Fitting a nanobody to the surface of thioredoxin

How does a binder grip a surface where greasy side chains lie among charged ones and exposed backbone? It has to cover the nonpolar parts without stranding polar groups away from water. That is the problem posed by this patch of helices and loops on a thioredoxin from Eubacteriales. The structures and outcomes that follow come from computation, so they are plausible forecasts that no experiment has checked.

Target sequence: MILDILETNYDKYVINNKDLIILDFGATNCGPCKILDKTLEEIEDKNKNIIIGKVNIEHSPSIAIKYGVMSVPTIVILKENKVIQKISGLKDKEFIEKLINNS

Starting nanobody: QVQLVESGGGLVQAGGSLRLSCAASGRTSSIYAVGWFRQAPGKERDIVAAIDLKTGLTYYADSVKGRFTISRDNAKNTVYLQMNSLKPEDTAVYYCNALVLYPERGTNETSWGQGTQVTVSS

Predicted complex (target, then binder):
């Protein structure tokens, strides 16, 4: 289940989390974002140690700017509070799984 | 519609400075953030810096932290990129683009201009 990340819960799920987290940046009317969301749900179901958080850049542009995100879809992969990958555009499951496994 | 025009590029020796300008026109009240990007030959376009126009929060790529500064002049609808201590690897075409919130479309930043060339010689 993908969490909604907001300014109010950002510290709890992102800052205070040393494990692998994927931030999924999207927008309300974004077809490619919906496709990526489903791919990330499949990855989360297979990998229960991964936290995936959805950020809507229309509602939370300040969170997007923290990571230099100016387009959607974009994923940002963090480990121990450090950005290890930032990928813009729609990517398939195998691409994302390779990035996670090489982390 | 929002239109962005880059200017201020040129040829400069390593260690030198340039200031780029990103002038916005049209429906500028819809702009929430502006980013500077660069594209070297044979490379993908990468973000360099960004600024949230409401809060002033800034972002810098690691390769430019401490050397580049993004700033805004809301009265002129212009965002600047001050580039100091320039290196040959900073050579690229520089583009600006905006995070724009249109109610009927959501966010869209898909229009890229011609950019402004920055060339840093050794």
């Amino acid at each position: 289940m993908i969490l909604d990340i907001l300014e109010t819960n950002y510290d709890k799920y992102v800052i205070n989390n040393k494990d692998l987290i994927i931030l999924d940046f999207g927008a309300t009317n974004c077809g490619p974002c919906k496709i990526l969301d489903k791919t990330l749900e499949e990855i989360e179901d297979k990998n229960k140690n991964i936290i995936i958080g959805k950020v809507n850049i229309e509602h939370s542009p300040s969170i997007a700017i923290k990571y230099g995100v100016m387009s959607v879809p974009t994923i940002v992969i963090l480990k121990e509070n450090k950005v290890i990958q930032k990928i813009s555009g729609l990517k398939d499951k195998e691409f994302i799984e390779k990035l996670i496994n090489n982390s | 519609q929002v239109q962005l025009v880059e200017s201020g590029g040129g040829l400069v020796q390593a260690g030198g400075s340039l200031r780029l300008s990103c002038a916005a026109s049209g429906r500028t009240s819809s702009i929430y953030a502006v980013g500077w990007f660069r594209q070297a030959p044979g490379k993908e376009r990468d973000i360099v810096a960004a600024i949230d126009l409401k809060t002033g929060l800034t972002y810098y790529a690691d390769s430019v932290k401490g050397r580049f500064t993004i700033s805004r002049d809301n009265a002129k609808n212009t965002v600047y990129l001050q580039m100091n201590s320039l290196k040959p690897e900073d050579t690229a075409v520089y583009y600006c683009n905006a995070l724009v919130l249109y109610p009927e479309r959501g966010t869209n930043e898909t229009s890229w201009g011609q950019g402004t060339q920055v060339t840093v010689s050794s």

Residues are numbered sequentially along each chain, not by an antibody scheme. Each candidate changes one binder residue and is compared with the template, the best design so far.

In CDR2, the binder's D52 hydrogen-bonds to target S62 and rests against I65. What does lengthening it with D52E do?

Prediction: The candidate is predicted to bind more tightly and becomes the template. E52 keeps the hydrogen bond and lies against target P61 and S62, while binder Y32 gains contact with target E58. The extra methylene probably helps it reach the helix at P61.

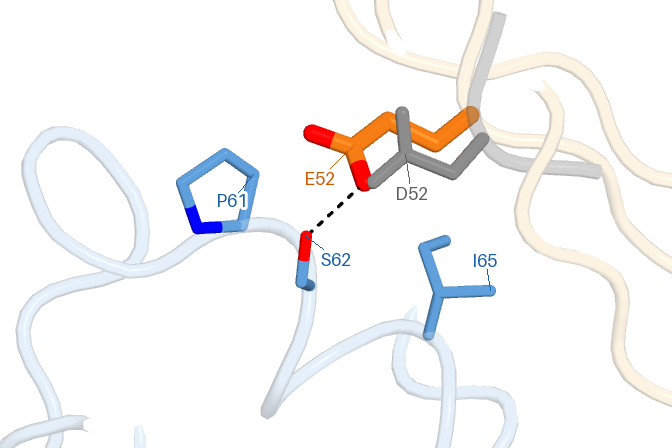
D52E beside target P61, S62 and I65, with the old side chain gray, the new one orange and target residues blue. These views use one predicted model apiece and draw its polar contacts as dashes; a bond that most other predictions lack is treated as absent in the text.

A33, in CDR1, touches target I65 and M70. How does A33S, which adds a hydroxyl, fare?

Prediction: Predicted affinity increases greatly, and this change is also carried forward. S33 keeps only M70, and E52 loses its hydrogen bond. However, binder Y32 moves from target E58 and P61 to I57, hydrogen-bonding to its backbone, and binder L99 gains target S71. The benefit may come from this resettling of the neighbours.

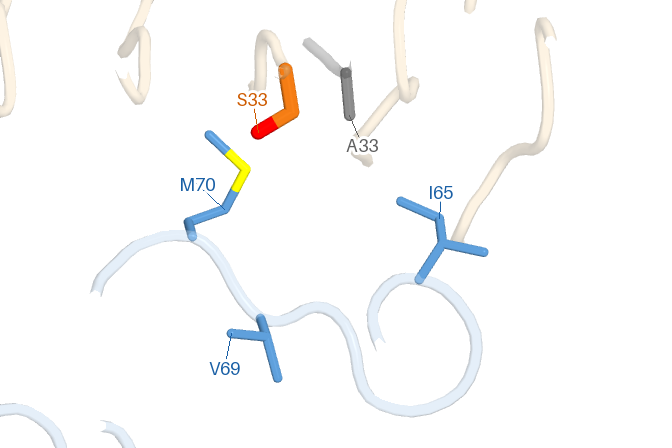
A33S with target I65, V69 and M70.

Binder Y32 now leans on target I57 and bonds to its backbone. With the acidic E58 next door, what comes of Y32R?

Prediction: Modelled binding weakens. R32 only grazes E58 and loses both links to I57. New backbone hydrogen bonds from CDR3 to target N29 apparently do not compensate.

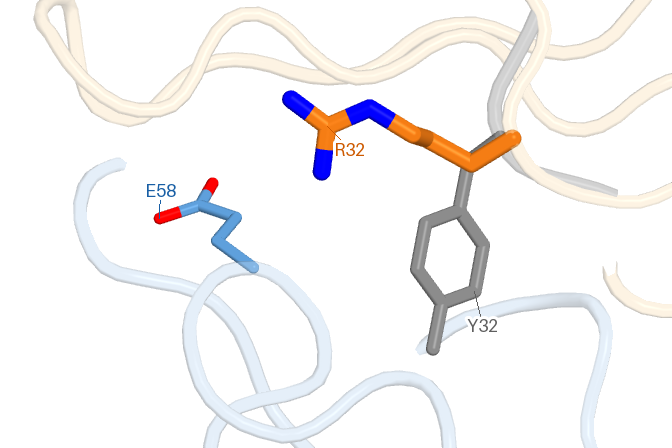
Y32R near target E58, with the old binder laid onto the new pose.

T110, in CDR3, sits at the fringe of target M70 and S71. What happens with the larger ring of T110H?

Prediction: Predicted affinity decreases, although H110 hydrogen-bonds to the M70 backbone and contacts S71. These contacts do not explain the loss.

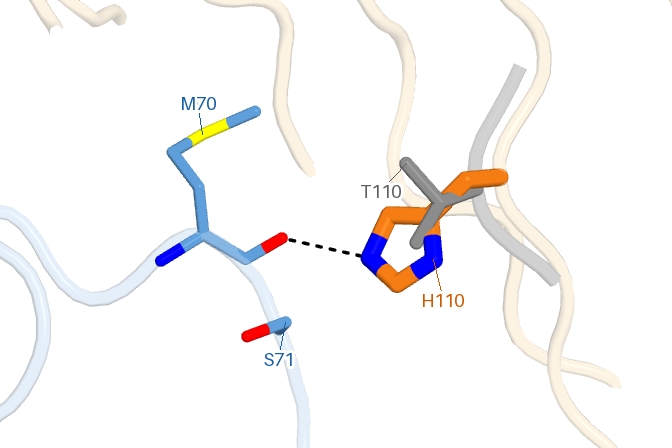
T110H with target M70 and S71.

Binder I51 makes only glancing contact with target I65. Does the more flexible I51M make a difference?

Prediction: Expected binding is about the same, so the template stays. M51 remains just as peripheral.

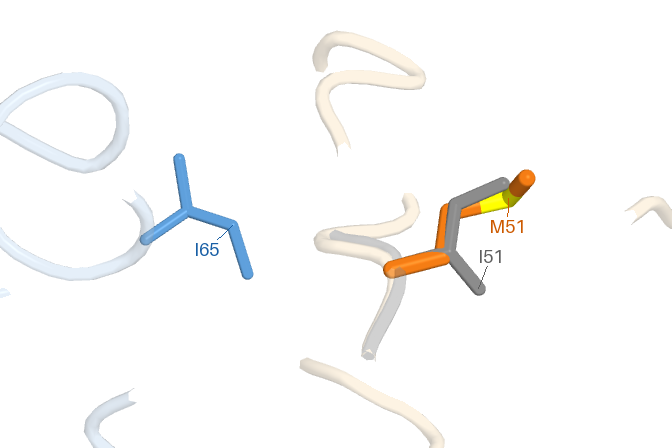
I51M near target I65.

T107, in CDR3, scarcely reaches target N29. What follows from removing its methyl group with T107S?

Prediction: Predicted affinity hardly moves, and T107 is kept. Serine is equally marginal to N29, so the methyl seems to contribute little.

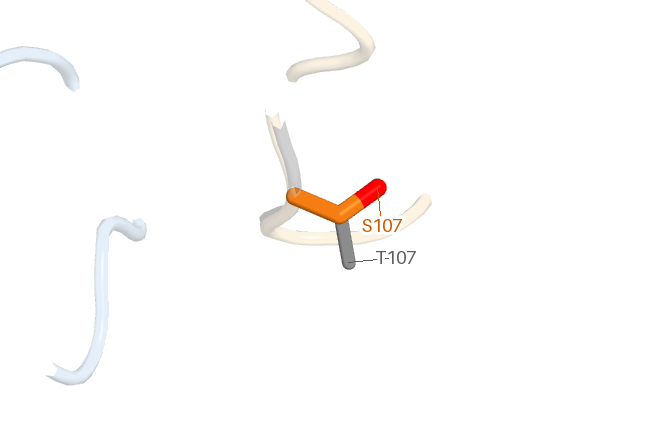
T107S, with no target residue close enough to be drawn.

Binder Y32 offers both a ring and a hydrogen bond to target I57. How does Y32F, without the hydroxyl, compare?

Prediction: It is predicted to bind more weakly. F32 still lies against I57, but the backbone hydrogen bond is gone. Together with the arginine result, this suggests that the position needs ring and hydroxyl together.

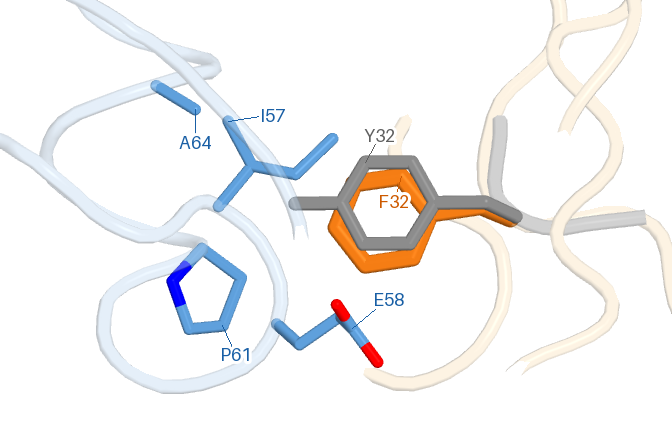
Y32F among target I57, E58, P61 and A64.

Binder A98 just brushes target M70. What is the effect of A98G?

Prediction: Computed affinity decreases. G98 is still at the edge of M70, but binder A50 loses its contact with that methionine. Glycine may loosen the base of CDR3 and disturb the surrounding fit.

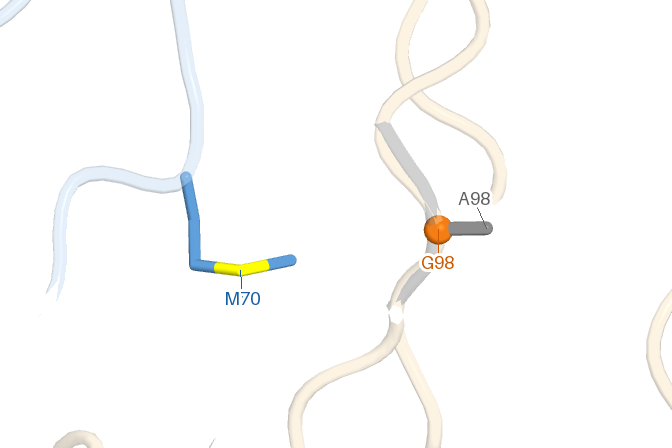
A98G near target M70.

L99, in CDR3, fits against target M70 and S71. How does the shorter L99V behave?

Prediction: The candidate is predicted to bind far more weakly, and no reliable bound arrangement emerges. With no contacts to read, one can only infer that leucine's reach and shape matter here.

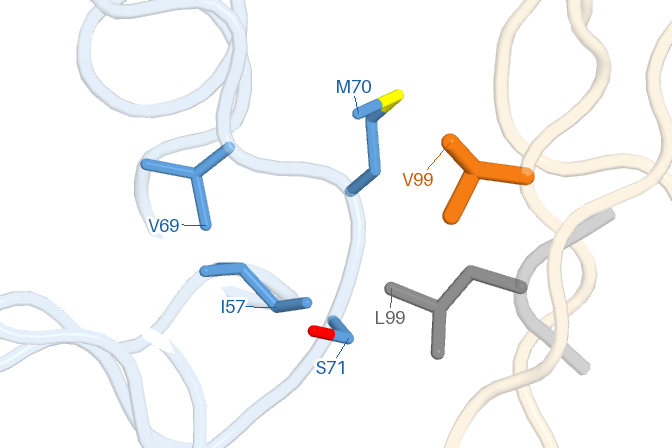
L99V with target I57, V69, M70 and S71.

Y59, in CDR2, lies across target I65, K66, Y67 and G68. What if Y59R replaces its ring with a long, charged chain?

Prediction: Predicted affinity falls. R59 keeps I65 and K66 and hydrogen-bonds to the K66 backbone, but gives up Y67 and G68. Despite some new contacts elsewhere, binder I47 also loses target G68, and binder A50 loses M70. A broad ring probably covers this stretch better.

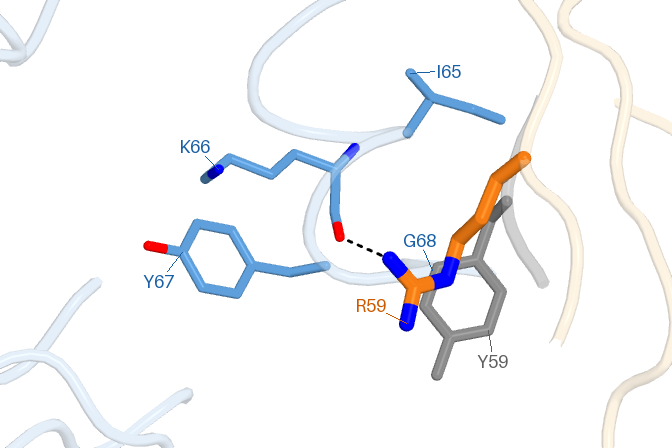
Y59R along target I65, K66, Y67 and G68.

Binder E52 rests on target P61. With serine now at binder position 33, what does the reversal E52D bring?

Prediction: Modelled binding is much weaker. D52 barely reaches P61 or I65. Since the charge is the same, length is the likely reason, as it was in the first candidate.

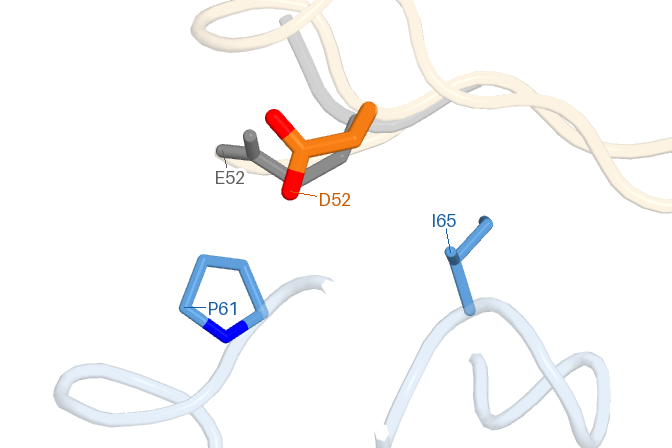
E52D with target P61 and I65.

Binder Y59 spans the target from I65 to G68. How does Y59T, a smaller residue that still has a hydroxyl, perform?

Prediction: Predicted affinity decreases sharply, and the complex cannot be modelled with confidence. Threonine presumably covers too little of the surface that tyrosine spans.

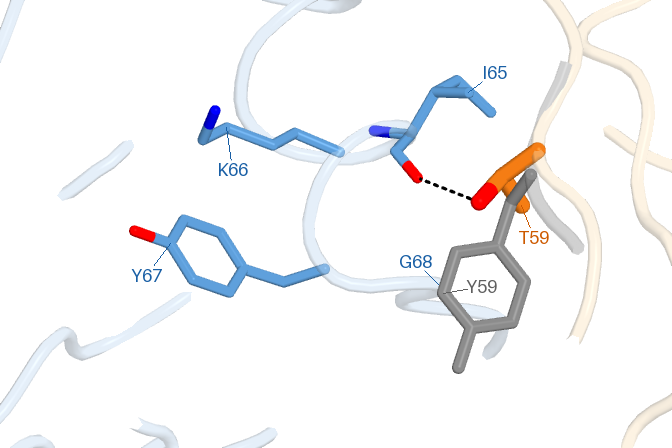
Y59T beside target I65, K66, Y67 and G68.

The backbone of P103, in CDR3, hydrogen-bonds to target N29. What does P103Q do?

Prediction: The candidate is expected to bind about as well as the template and is not adopted. Q103 bonds to target E58 instead, apparently an even trade.

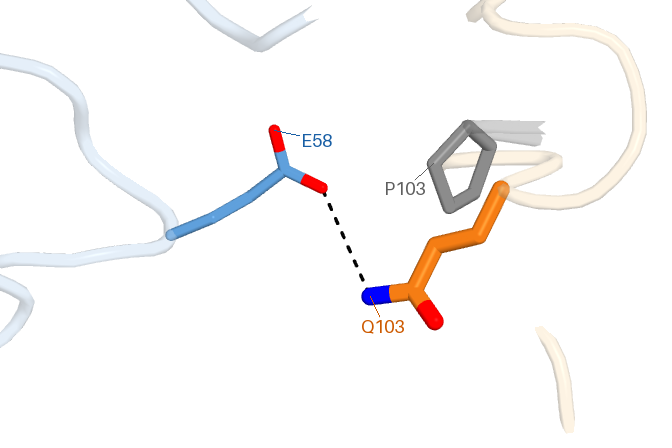
P103Q with target E58.

The binder's L57 contacts target S62 and I65. What results from the rigid ring of L57P?

Prediction: Computed affinity is essentially unchanged, and leucine stays. P57 keeps both contacts and adds target P61, so either nonpolar shape seems acceptable.

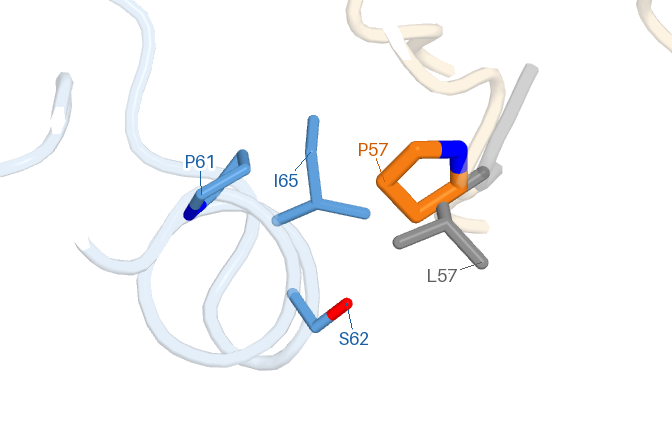
L57P against target P61, S62 and I65.

Binder S33 sits against target M70. What happens when S33G removes the side chain?

Prediction: This candidate is predicted to bind much more weakly. G33 only skims I65 and M70. Binder E52 regains its hydrogen bond to target S62, but binder Y32 leaves target I57 and binder A50 leaves M70. Neither alanine nor glycine gives the Y32 bond to I57, so serine may help position that tyrosine.

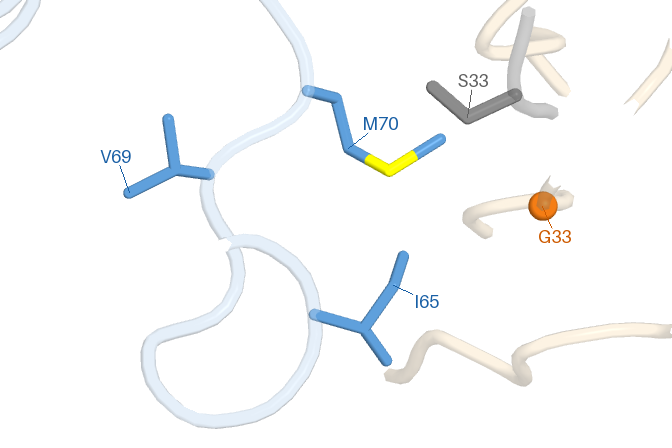
S33G with target I65, V69 and M70.

Binder G35 lies just within reach of target M70. How does adding an acid with G35D turn out?

Prediction: Predicted affinity drops steeply, with no dependable placement on the target. Aspartate may crowd the methionine or bury a charge that has no partner.

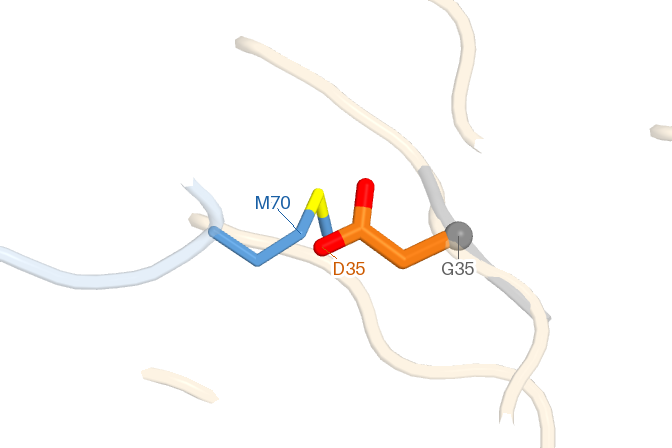
G35D near target M70, with the variant laid onto the earlier design's pose.

Binder L99 meets both the nonpolar M70 and the polar S71 of the target. What does the polar ring of L99H make of them?

Prediction: Binding is predicted to be far weaker, and the pose is too uncertain to interpret. A flat, polar ring probably substitutes poorly for leucine's branched hydrocarbon.

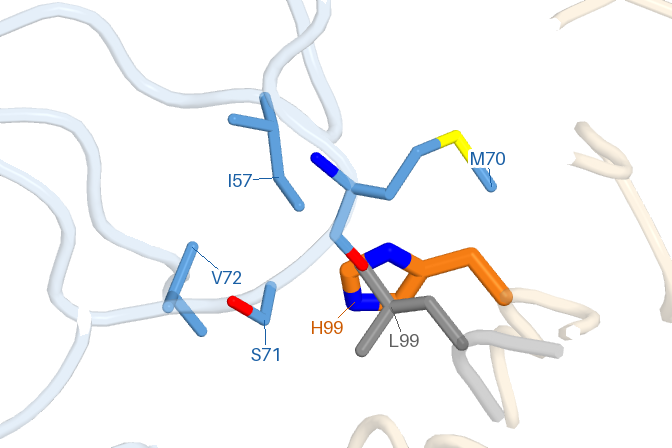
L99H among target I57, M70, S71 and V72.

And how does L99Y, a larger aromatic, compare with leucine's contact with target M70 and S71?

Prediction: Predicted affinity again decreases greatly, without a trustworthy pose. Smaller, polar and larger replacements all fare badly, which suggests a space closely matched to leucine.

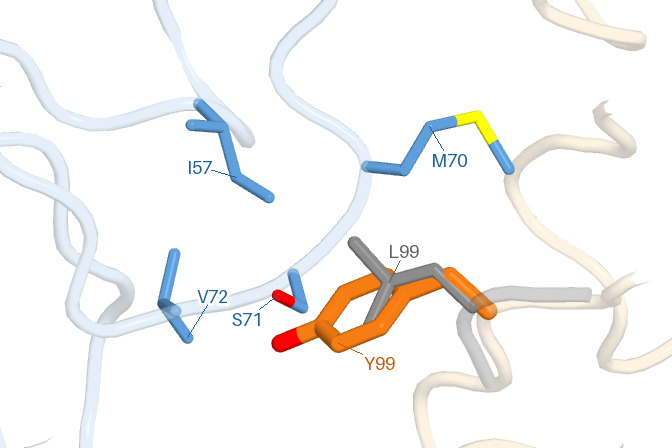
L99Y among target I57, M70, S71 and V72.

The best design overall carries D52E and A33S. It is predicted to bind far more tightly than the starting nanobody, and its interface is modelled with confidence.

Final nanobody: QVQLVESGGGLVQAGGSLRLSCAASGRTSSIYSVGWFRQAPGKERDIVAAIELKTGLTYYADSVKGRFTISRDNAKNTVYLQMNSLKPEDTAVYYCNALVLYPERGTNETSWGQGTQVTVSS

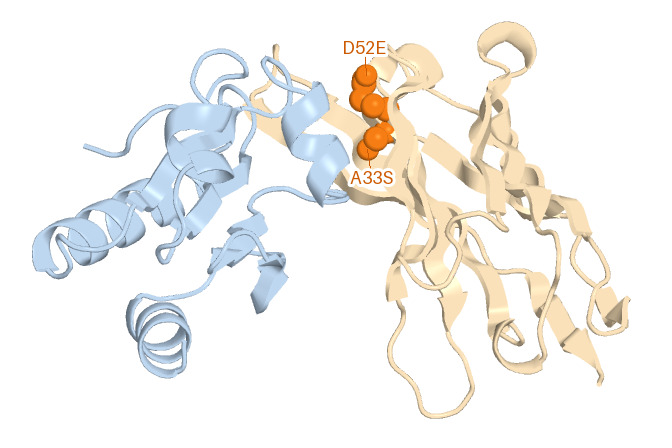
The final complex, with the target pale blue, the binder pale orange and the side chains that differ from the start as orange spheres.

What, then, does this target want? The predictions favor a close, mostly nonpolar fit around its M70, supplied by the binder's F37, A50 and L99 together with a serine at 33. Beside these, they favor keeping glycine at 35 and alanine at 98. They also favor two binder tyrosines: Y32, whose ring and hydroxyl engage target I57, and Y59, whose broad face covers target I65 to G68. At binder position 52, glutamate is preferred, probably for its reach to target P61.

Binder positions 51, 57, 103 and 107 each tolerate the one alternative tried. The predictions argue against replacing L99 or either tyrosine, putting glycine at 33 or 98, shortening E52, or placing an acid at 35. A new hydrogen bond is not sufficient reason for a change, since both R59 and H110 in the binder make one while predicted affinity decreases.